A tryptophan on one helix of the target, a phage tail assembly chaperone, sat among the hydrophobic side chains of a 117-residue nanobody, with a second tryptophan one turn away. Every structure and every effect on binding described here came from computation, not experiment.

Target sequence: MAAKKLNLKALASSATAGFRTKSVTVAEWEGVAVVLREPSSMAWVEWRQIIKPGEDEAAGKPPSAAQEARRNIDADVVLFIDVLLDEDGQHVFTAEDKELVAGIYGPVHARLLKQALDLSTSPEDAEKKPESQTPNS

Starting nanobody: QLQLVESGGGLVQAGGSLRLSCTASGSADIMGWFRQGPGKEREFVAVIVGKRGYTYYVDSVKGRFTISRDNAKNTLYLQMNSLKSEDTAVYYCAAYNLDDPPYSFYWGKGTRVTVSS

Folding the sequences together gives this model.
Amino acid sequence: MAAKKLNLKALASSATAGFRTKSVTVAEWEGVAVVLREPSSMAWVEWRQIIKPGEDEAAGKPPSAAQEARRNIDADVVLFIDVLLDEDGQHVFTAEDKELVAGIYGPVHARLLKQALDLSTSPEDAEKKPESQTPNS
Amino acid sequence: QLQLVESGGGLVQAGGSLRLSCTASGSADIMGWFRQGPGKEREFVAVIVGKRGYTYYVDSVKGRFTISRDNAKNTLYLQMNSLKSEDTAVYYCAAYNLDDPPYSFYWGKGTRVTVSS
Repeated sequence: MAAKKLNLKALASSATAGFRTKSVTVAEWEGVAVVLREPSSMAWVEWRQIIKPGEDEAAGKPPSAAQEARRNIDADVVLFIDVLLDEDGQHVFTAEDKELVAGIYGPVHARLLKQALDLSTSPEDAEKKPESQTPNS
Repeated sequence: QLQLVESGGGLVQAGGSLRLSCTASGSADIMGWFRQGPGKEREFVAVIVGKRGYTYYVDSVKGRFTISRDNAKNTLYLQMNSLKSEDTAVYYCAAYNLDDPPYSFYWGKGTRVTVSS
């Protein structure tokens, strides 16, 4: 290699290695810059285990609206923790923080997670809502 | 209130193919297929996420099923090849929007697939 051997393990093990990323500024958090990453395969595995609809039916009762919302928030938190990095590419939260994050989870977190899920188009251009509807209203 | 309508179910012989469709009344961040076989719990089949179409499949269908969607038509597909009798189930379309209270999944009513041996 060049003058120094490349540390391939460190490069391949970084949280951003092999993922699309996007740097964003979070006004609600004093303008801090964070890095968003698309979710890992293991985050999707954990998400899937939380959202299984048959488990609610197996309990013999439909879940209350609050129970359903908490389950969905827990699933979203798993993805959110996986995708949120600091400017150095390190995870801001870990799995040990799930309950903390679930307790503070709100619109800012949902917005950031949606941006991470949409990383396939850096300039979010495709969400065109239709301009083409010109019904005279 | 996202509405989901599945179609494409039917009776097919083992080894055959079917293509399921699910038309949504609007866009969704996450869409997927679940299924419930006779006397069994509902299980995850496949999910597709985002505009790039990141996909993930349960192991029992990998290589045989392909999930896809047409974002312009808000339509989700499941191409099912090499069908087996254990694929017999009601197949449900599911969708979820992350920033849309009340943070609930939307479910279709299901379409029945029967694989005869």

Residues were numbered sequentially along each chain, not by an antibody scheme. Each candidate was made from and compared with the baseline, the best design up to that point.

Leucine 98 to tryptophan, versus the starting baseline: predicted worse. In the binder's third variable loop, Leu98 had rested against the target's helical Leu113, Lys114 and Leu117. The candidate could not be placed reliably, so its contacts were unknown, but an indole may have been too bulky for that patch.

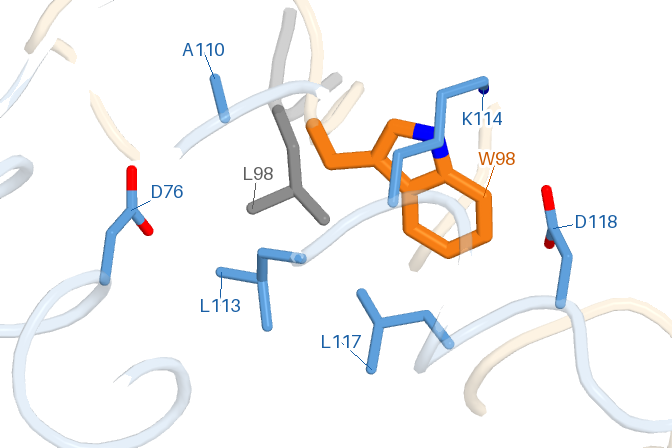
Leucine 98 to tryptophan, overlaid on the baseline pose, with the old side chain gray, the new one orange and target residues, including Leu113, Lys114 and Leu117, blue. Here and below, any dashes link polar atoms that lie close in one sampled model; the text counts only contacts that most of the models share.

Valine 49 to methionine was likely detrimental to binding relative to the baseline. Val49 had touched both Trp44 and Leu117 of the target. No dependable pose emerged for methionine, whose longer, flexible chain perhaps did not fit between them.

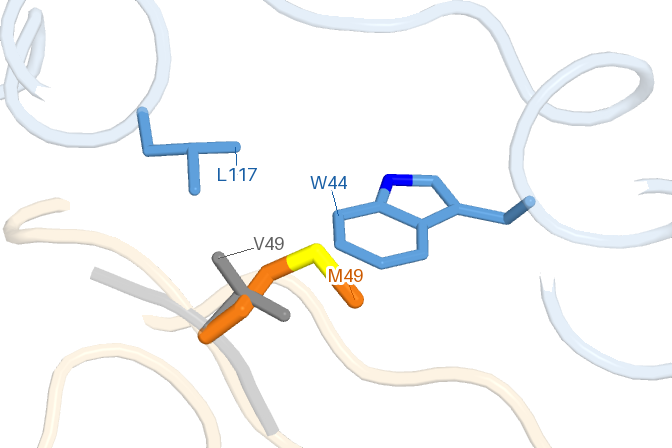
Valine 49 to methionine, overlaid on the baseline pose beside target Trp44 and Leu117.

After the swap of tyrosine 54 to proline, the binder showed a predicted loss in affinity. Tyr54 had leaned on target Trp44, and the new arrangement was uncertain. Proline removes both the aromatic ring and the backbone NH, and may have stiffened the second variable loop into an unsuitable shape.

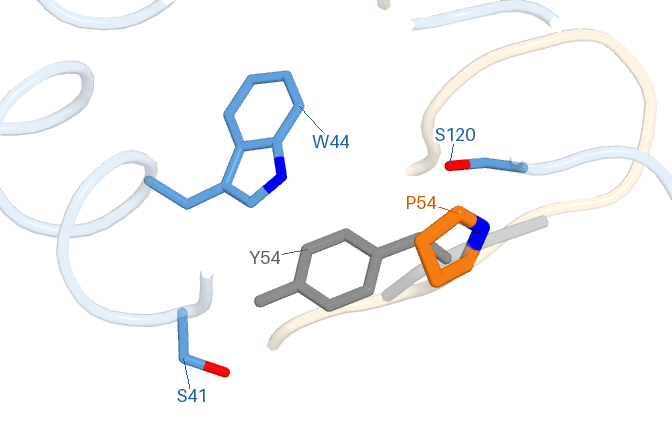
Tyrosine 54 to proline, with target Ser41, Trp44 and Ser120.

Valine 49 to phenylalanine yielded a binder expected to grip less firmly than the baseline. Valine's contacts with target Trp44 and Leu117 gave way to an unresolved pose. As with methionine, hydrophobicity apparently could not make up for extra size.

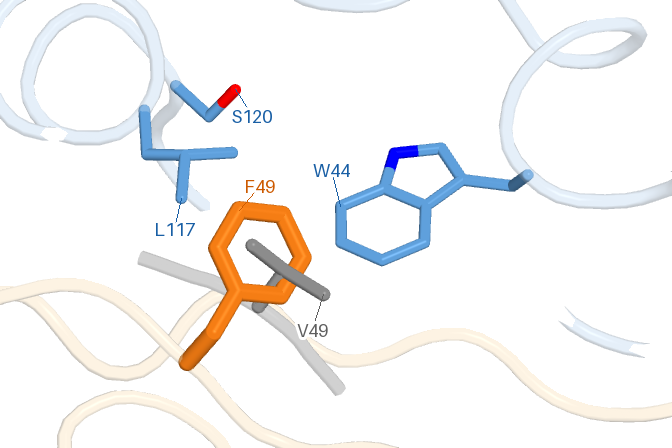
Valine 49 to phenylalanine, with target Trp44, Leu117 and Ser120.

Glycine 50 to leucine, against the baseline: computed to be worse. Gly50 had only grazed target Leu117 and Asp118. A leucine might have extended the hydrophobic contact there, but the candidate had no trustworthy placement, possibly for lack of room.

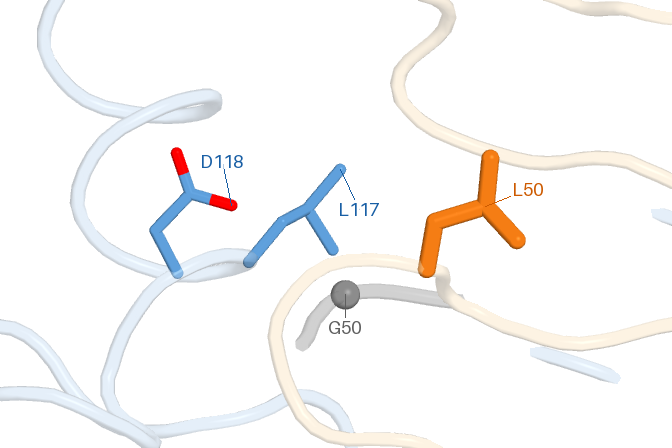
Glycine 50 to leucine, overlaid on the baseline pose beside target Leu117 and Asp118.

Leucine 98 to asparagine was predicted to harm binding relative to the baseline. Its contacts could not be assigned. A short polar amide was probably a poor substitute against target Leu113, Leu117 and the hydrocarbon stem of Lys114.

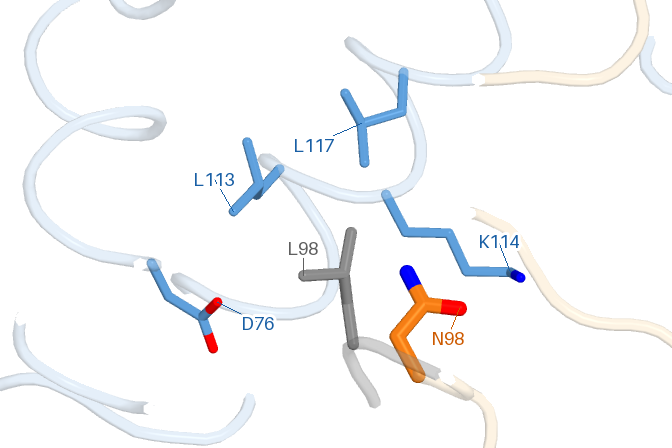
Leucine 98 to asparagine, overlaid on the baseline pose beside target Leu113, Lys114 and Leu117.

After aspartate 29 to glutamine, modelled affinity fell below the baseline's. Asp29, in the first variable loop, had lain against target Lys114 and formed a salt bridge with it. The new pose was unreliable, but neutral glutamine could not have supplied that charge pairing, a plausible reason for the loss.

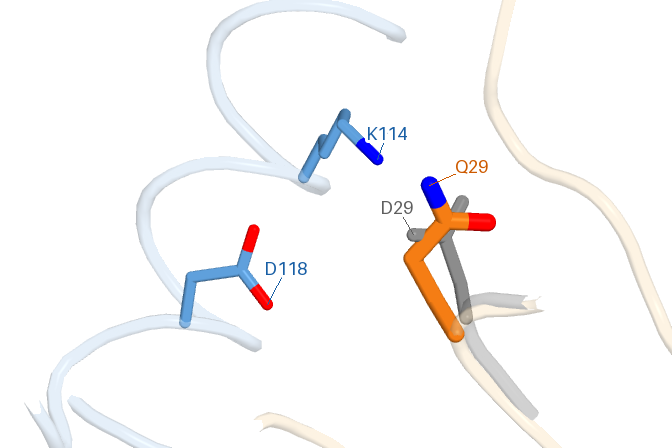
Aspartate 29 to glutamine, overlaid on the baseline pose beside target Lys114 and Asp118.

Leucine 98 to histidine gave a binder with a weaker predicted hold than the baseline. It too lacked a settled pose. Large aromatic, small polar and polar aromatic replacements had now all fared worse, suggesting that the target patch around Leu113 and Leu117 preferred leucine's aliphatic shape.

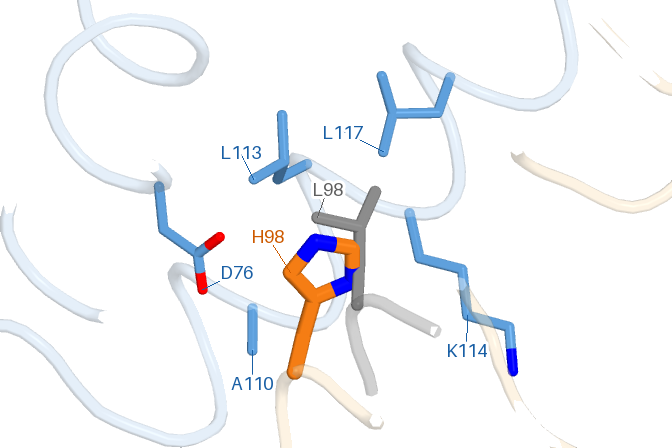
Leucine 98 to histidine, with target Asp76, Ala110, Leu113, Lys114 and Leu117.

Glycine 50 to alanine, versus the baseline: predicted worse. Even one added methyl near target Leu117 and Asp118 left the complex ill defined. Together with the leucine result, this implied either very little space or a backbone shape that only glycine adopts easily.

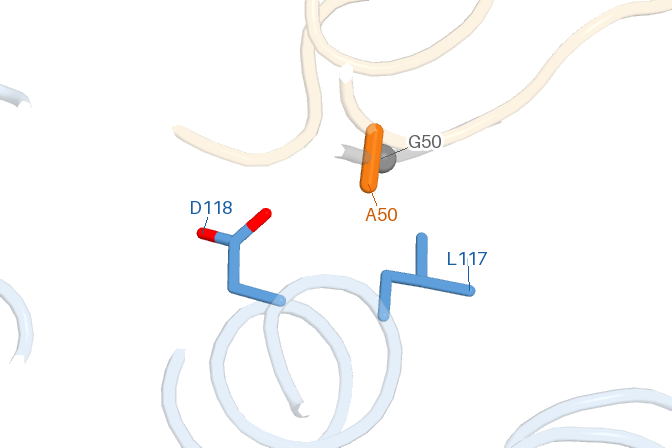
Glycine 50 to alanine, overlaid on the baseline pose beside target Leu117 and Asp118.

Aspartate 29 to alanine was expected to be detrimental to binding relative to the baseline. No firm geometry was obtained. Alanine and glutamine differ in size and polarity, so their shared inability to form a salt bridge with target Lys114 seemed the simplest explanation.

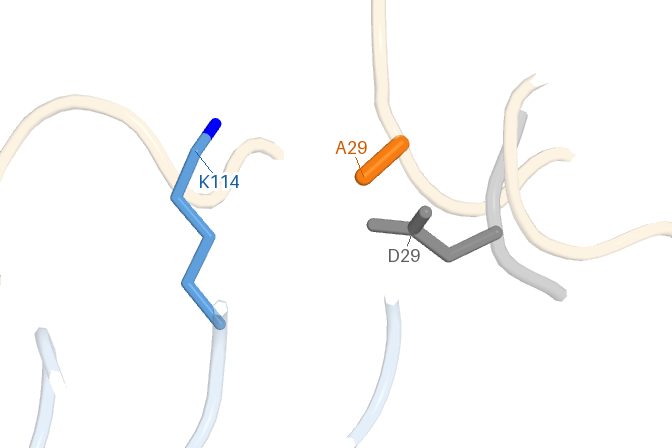
Aspartate 29 to alanine, with target Lys114.

After lysine 51 to tyrosine, the binder showed a computed loss in affinity. Lys51 had made no consistent contact with the target and the tyrosine could not be positioned with confidence, so contacts did not explain the result. The starting design remained the baseline.

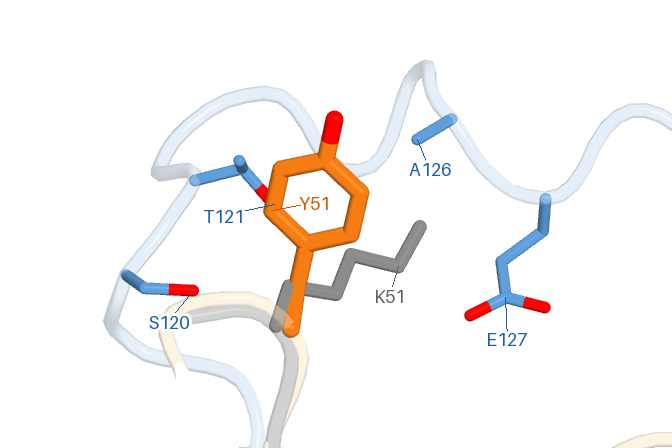
Lysine 51 to tyrosine, overlaid on the baseline pose beside target Ser120, Thr121, Ala126 and Glu127.

Tyrosine 54 to glycine yielded a binder predicted to grip far more firmly than the baseline. The ring's contact with target Trp44 was gone, but Gly54 formed a backbone-to-backbone hydrogen bond with Ser120 in a target loop, and binder Arg52 gained contact with target Thr121. Glycine's small size and flexibility probably let the two main chains meet, which rigid proline would not have encouraged. This candidate became the baseline.

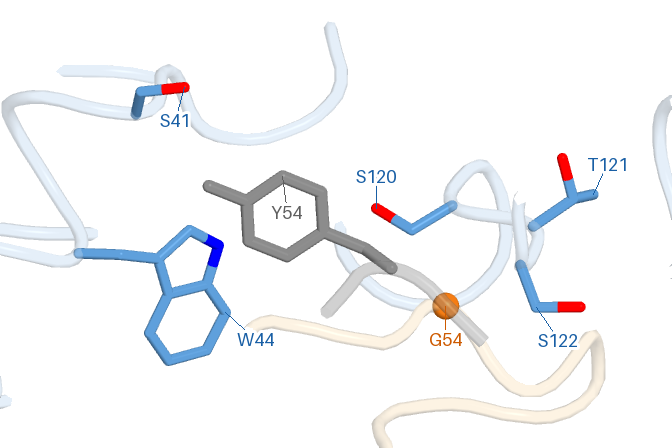
Tyrosine 54 to glycine, with target Trp44, Ser120, Thr121 and Ser122.

Valine 49 to leucine, against the new baseline: predicted far worse. Leucine touched target Trp44 just as valine had, but contacts disappeared around it. Binder Val47 left target Trp47, binder Lys51 lost the contact it now had with target Asp118, and the bond from Gly54 to target Ser120 broke. One extra carbon seemingly wedged this stretch away from the target, in keeping with the other large replacements.

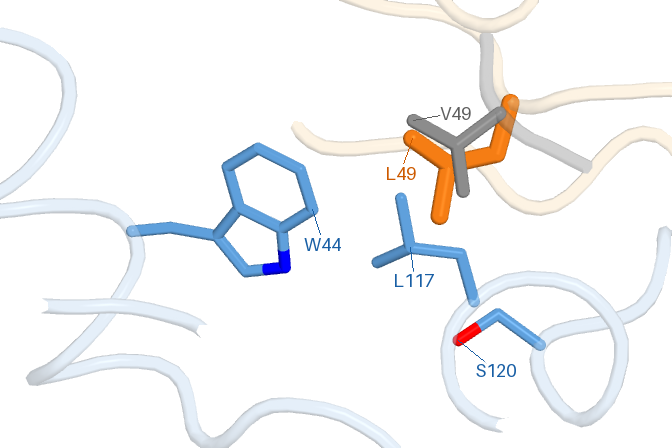
Valine 49 to leucine, with target Trp44, Leu117 and Ser120.

Serine 104 to lysine was predicted to benefit binding relative to the baseline. Ser104 had no stable target partner, and Lys104 only brushed target Asn72. Attraction to the nearby target Glu68 may have helped, although no salt bridge was seen. The swap was carried forward alongside Gly54.

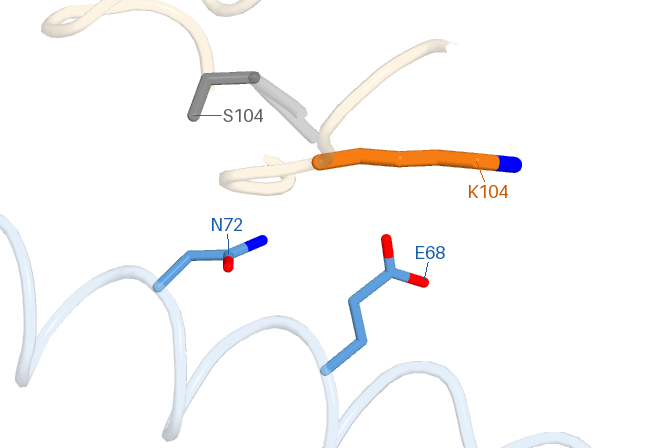
Serine 104 to lysine, with target Glu68 and Asn72.

After glycine 53 to aspartate, modelled affinity was about level with the baseline's. Both residues skimmed target Ser120, Thr121 and Ser122, suggesting room for the side chain but little for it to do. A salt bridge appeared elsewhere, between binder Glu41 and target Lys52, without a net gain. The swap was not kept.

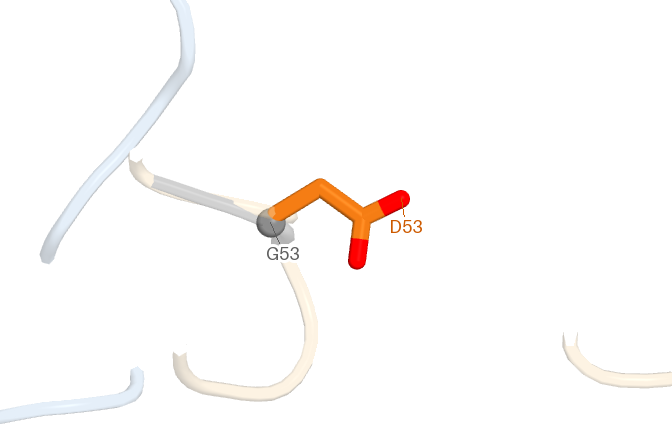
Glycine 53 to aspartate, with no target residue near enough to be drawn.

Proline 102 to glutamate produced a binder expected to hold the target more firmly than the baseline. Pro102 had made no lasting contact, and Glu102 only just reached target Ala69, while binder Asp99 lost a salt bridge to target Lys114. These contacts did not account for the gain, though removing proline may have relaxed the third variable loop. Glu102 joined Gly54 and Lys104 in the baseline.

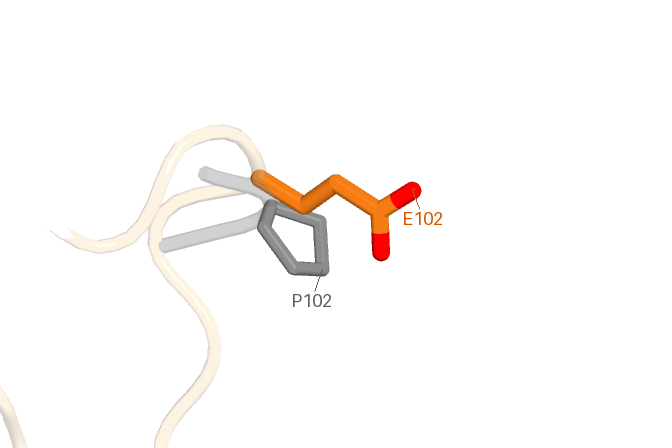
Proline 102 to glutamate, with no target residue near enough to be drawn.

Glycine 54 to glutamate, versus that baseline: computed to be worse. The backbone bond to target Ser120 vanished, and the new carboxylate sat near the like charge of target Glu38. Binder Ile30 lost target Leu117, and binder Phe44 and Val47 lost target Trp47. Binder Arg52 gained contact with target Ser120 and binder Asp99 regained its bridge to target Lys114, but these did not compensate. Repulsion probably added to the cost of having a side chain here, and glycine stayed.

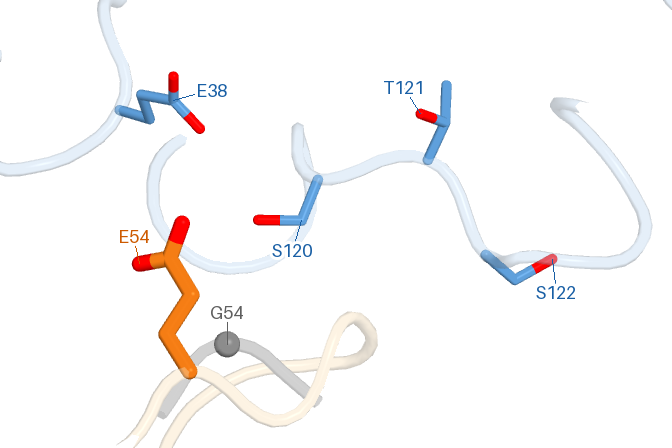
Glycine 54 to glutamate, with target Glu38, Ser120, Thr121 and Ser122.

Aspartate 29 to tyrosine was predicted to be detrimental to binding relative to the baseline. Tyrosine lay against target Lys114, Leu117 and Asp118, and hydrogen-bonded to Asp118 and the backbone of Lys114. The salt bridge from position 29 was lost, although binder Asp99 again paired with that lysine. As with glutamine and alanine, the result suggested that a negative charge at this particular position mattered, here more than broader contact did.

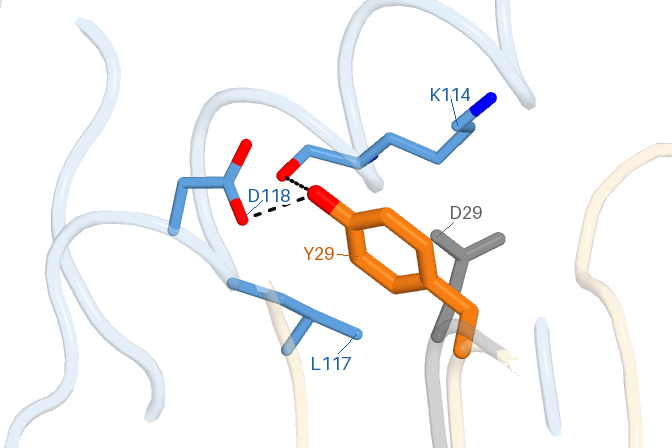
Aspartate 29 to tyrosine, with target Lys114, Leu117 and Asp118.

The best design in the series combined tyrosine 54 to glycine, serine 104 to lysine and proline 102 to glutamate. It was predicted to bind far better than the start, and its interface was modelled with confidence.

Final nanobody: QLQLVESGGGLVQAGGSLRLSCTASGSADIMGWFRQGPGKEREFVAVIVGKRGGTYYVDSVKGRFTISRDNAKNTLYLQMNSLKSEDTAVYYCAAYNLDDPEYKFYWGKGTRVTVSS

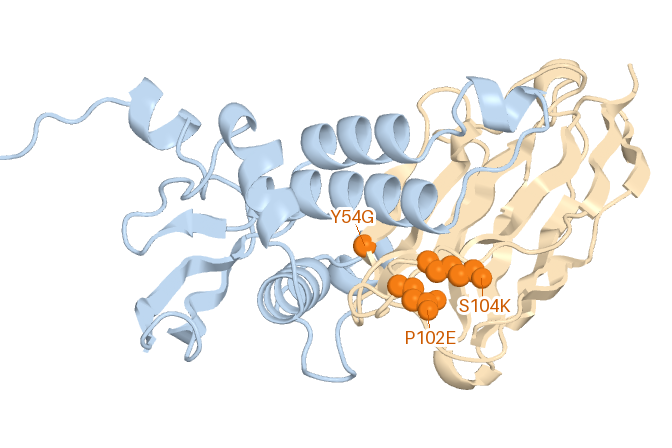
The whole final complex, with the target pale blue, the binder pale orange and the side chains that differ from the start as orange spheres.

The predictions favored a binder that covered the target's helical Trp44, Trp47 and Leu117 with closely fitted hydrophobic side chains. Binder Ile30 touched all three, binder Phe34, Phe44, Val47 and Phe105 gathered on target Trp47, and binder Val49 and Tyr56 met target Trp44. Binder Leu98 lay against target Leu113, Lys114 and Leu117. Polar anchors included binder Asp29 on target Lys114, binder Tyr96 on target Asp76, and the backbone of binder Tyr103 on target Asn72. Of these binder positions only 29, 49 and 98 were varied, and they preferred an acid, a compact valine and an aliphatic leucine, respectively.

The predictions also favored close main-chain contact, with the backbones of binder Lys51, Gly53 and Gly54 bonding to target Asp118, Ser122 and Ser120, respectively. Glycine did best at binder positions 50 and 54, position 53 tolerated aspartate, and Glu102 and Lys104 helped at the rim for less certain reasons. The swaps to avoid in the binder were those that enlarged Val49, put side chains at 50 or 54, made Leu98 polar or aromatic, replaced Lys51 with tyrosine, or gave up the charge of Asp29, even in exchange for more contact.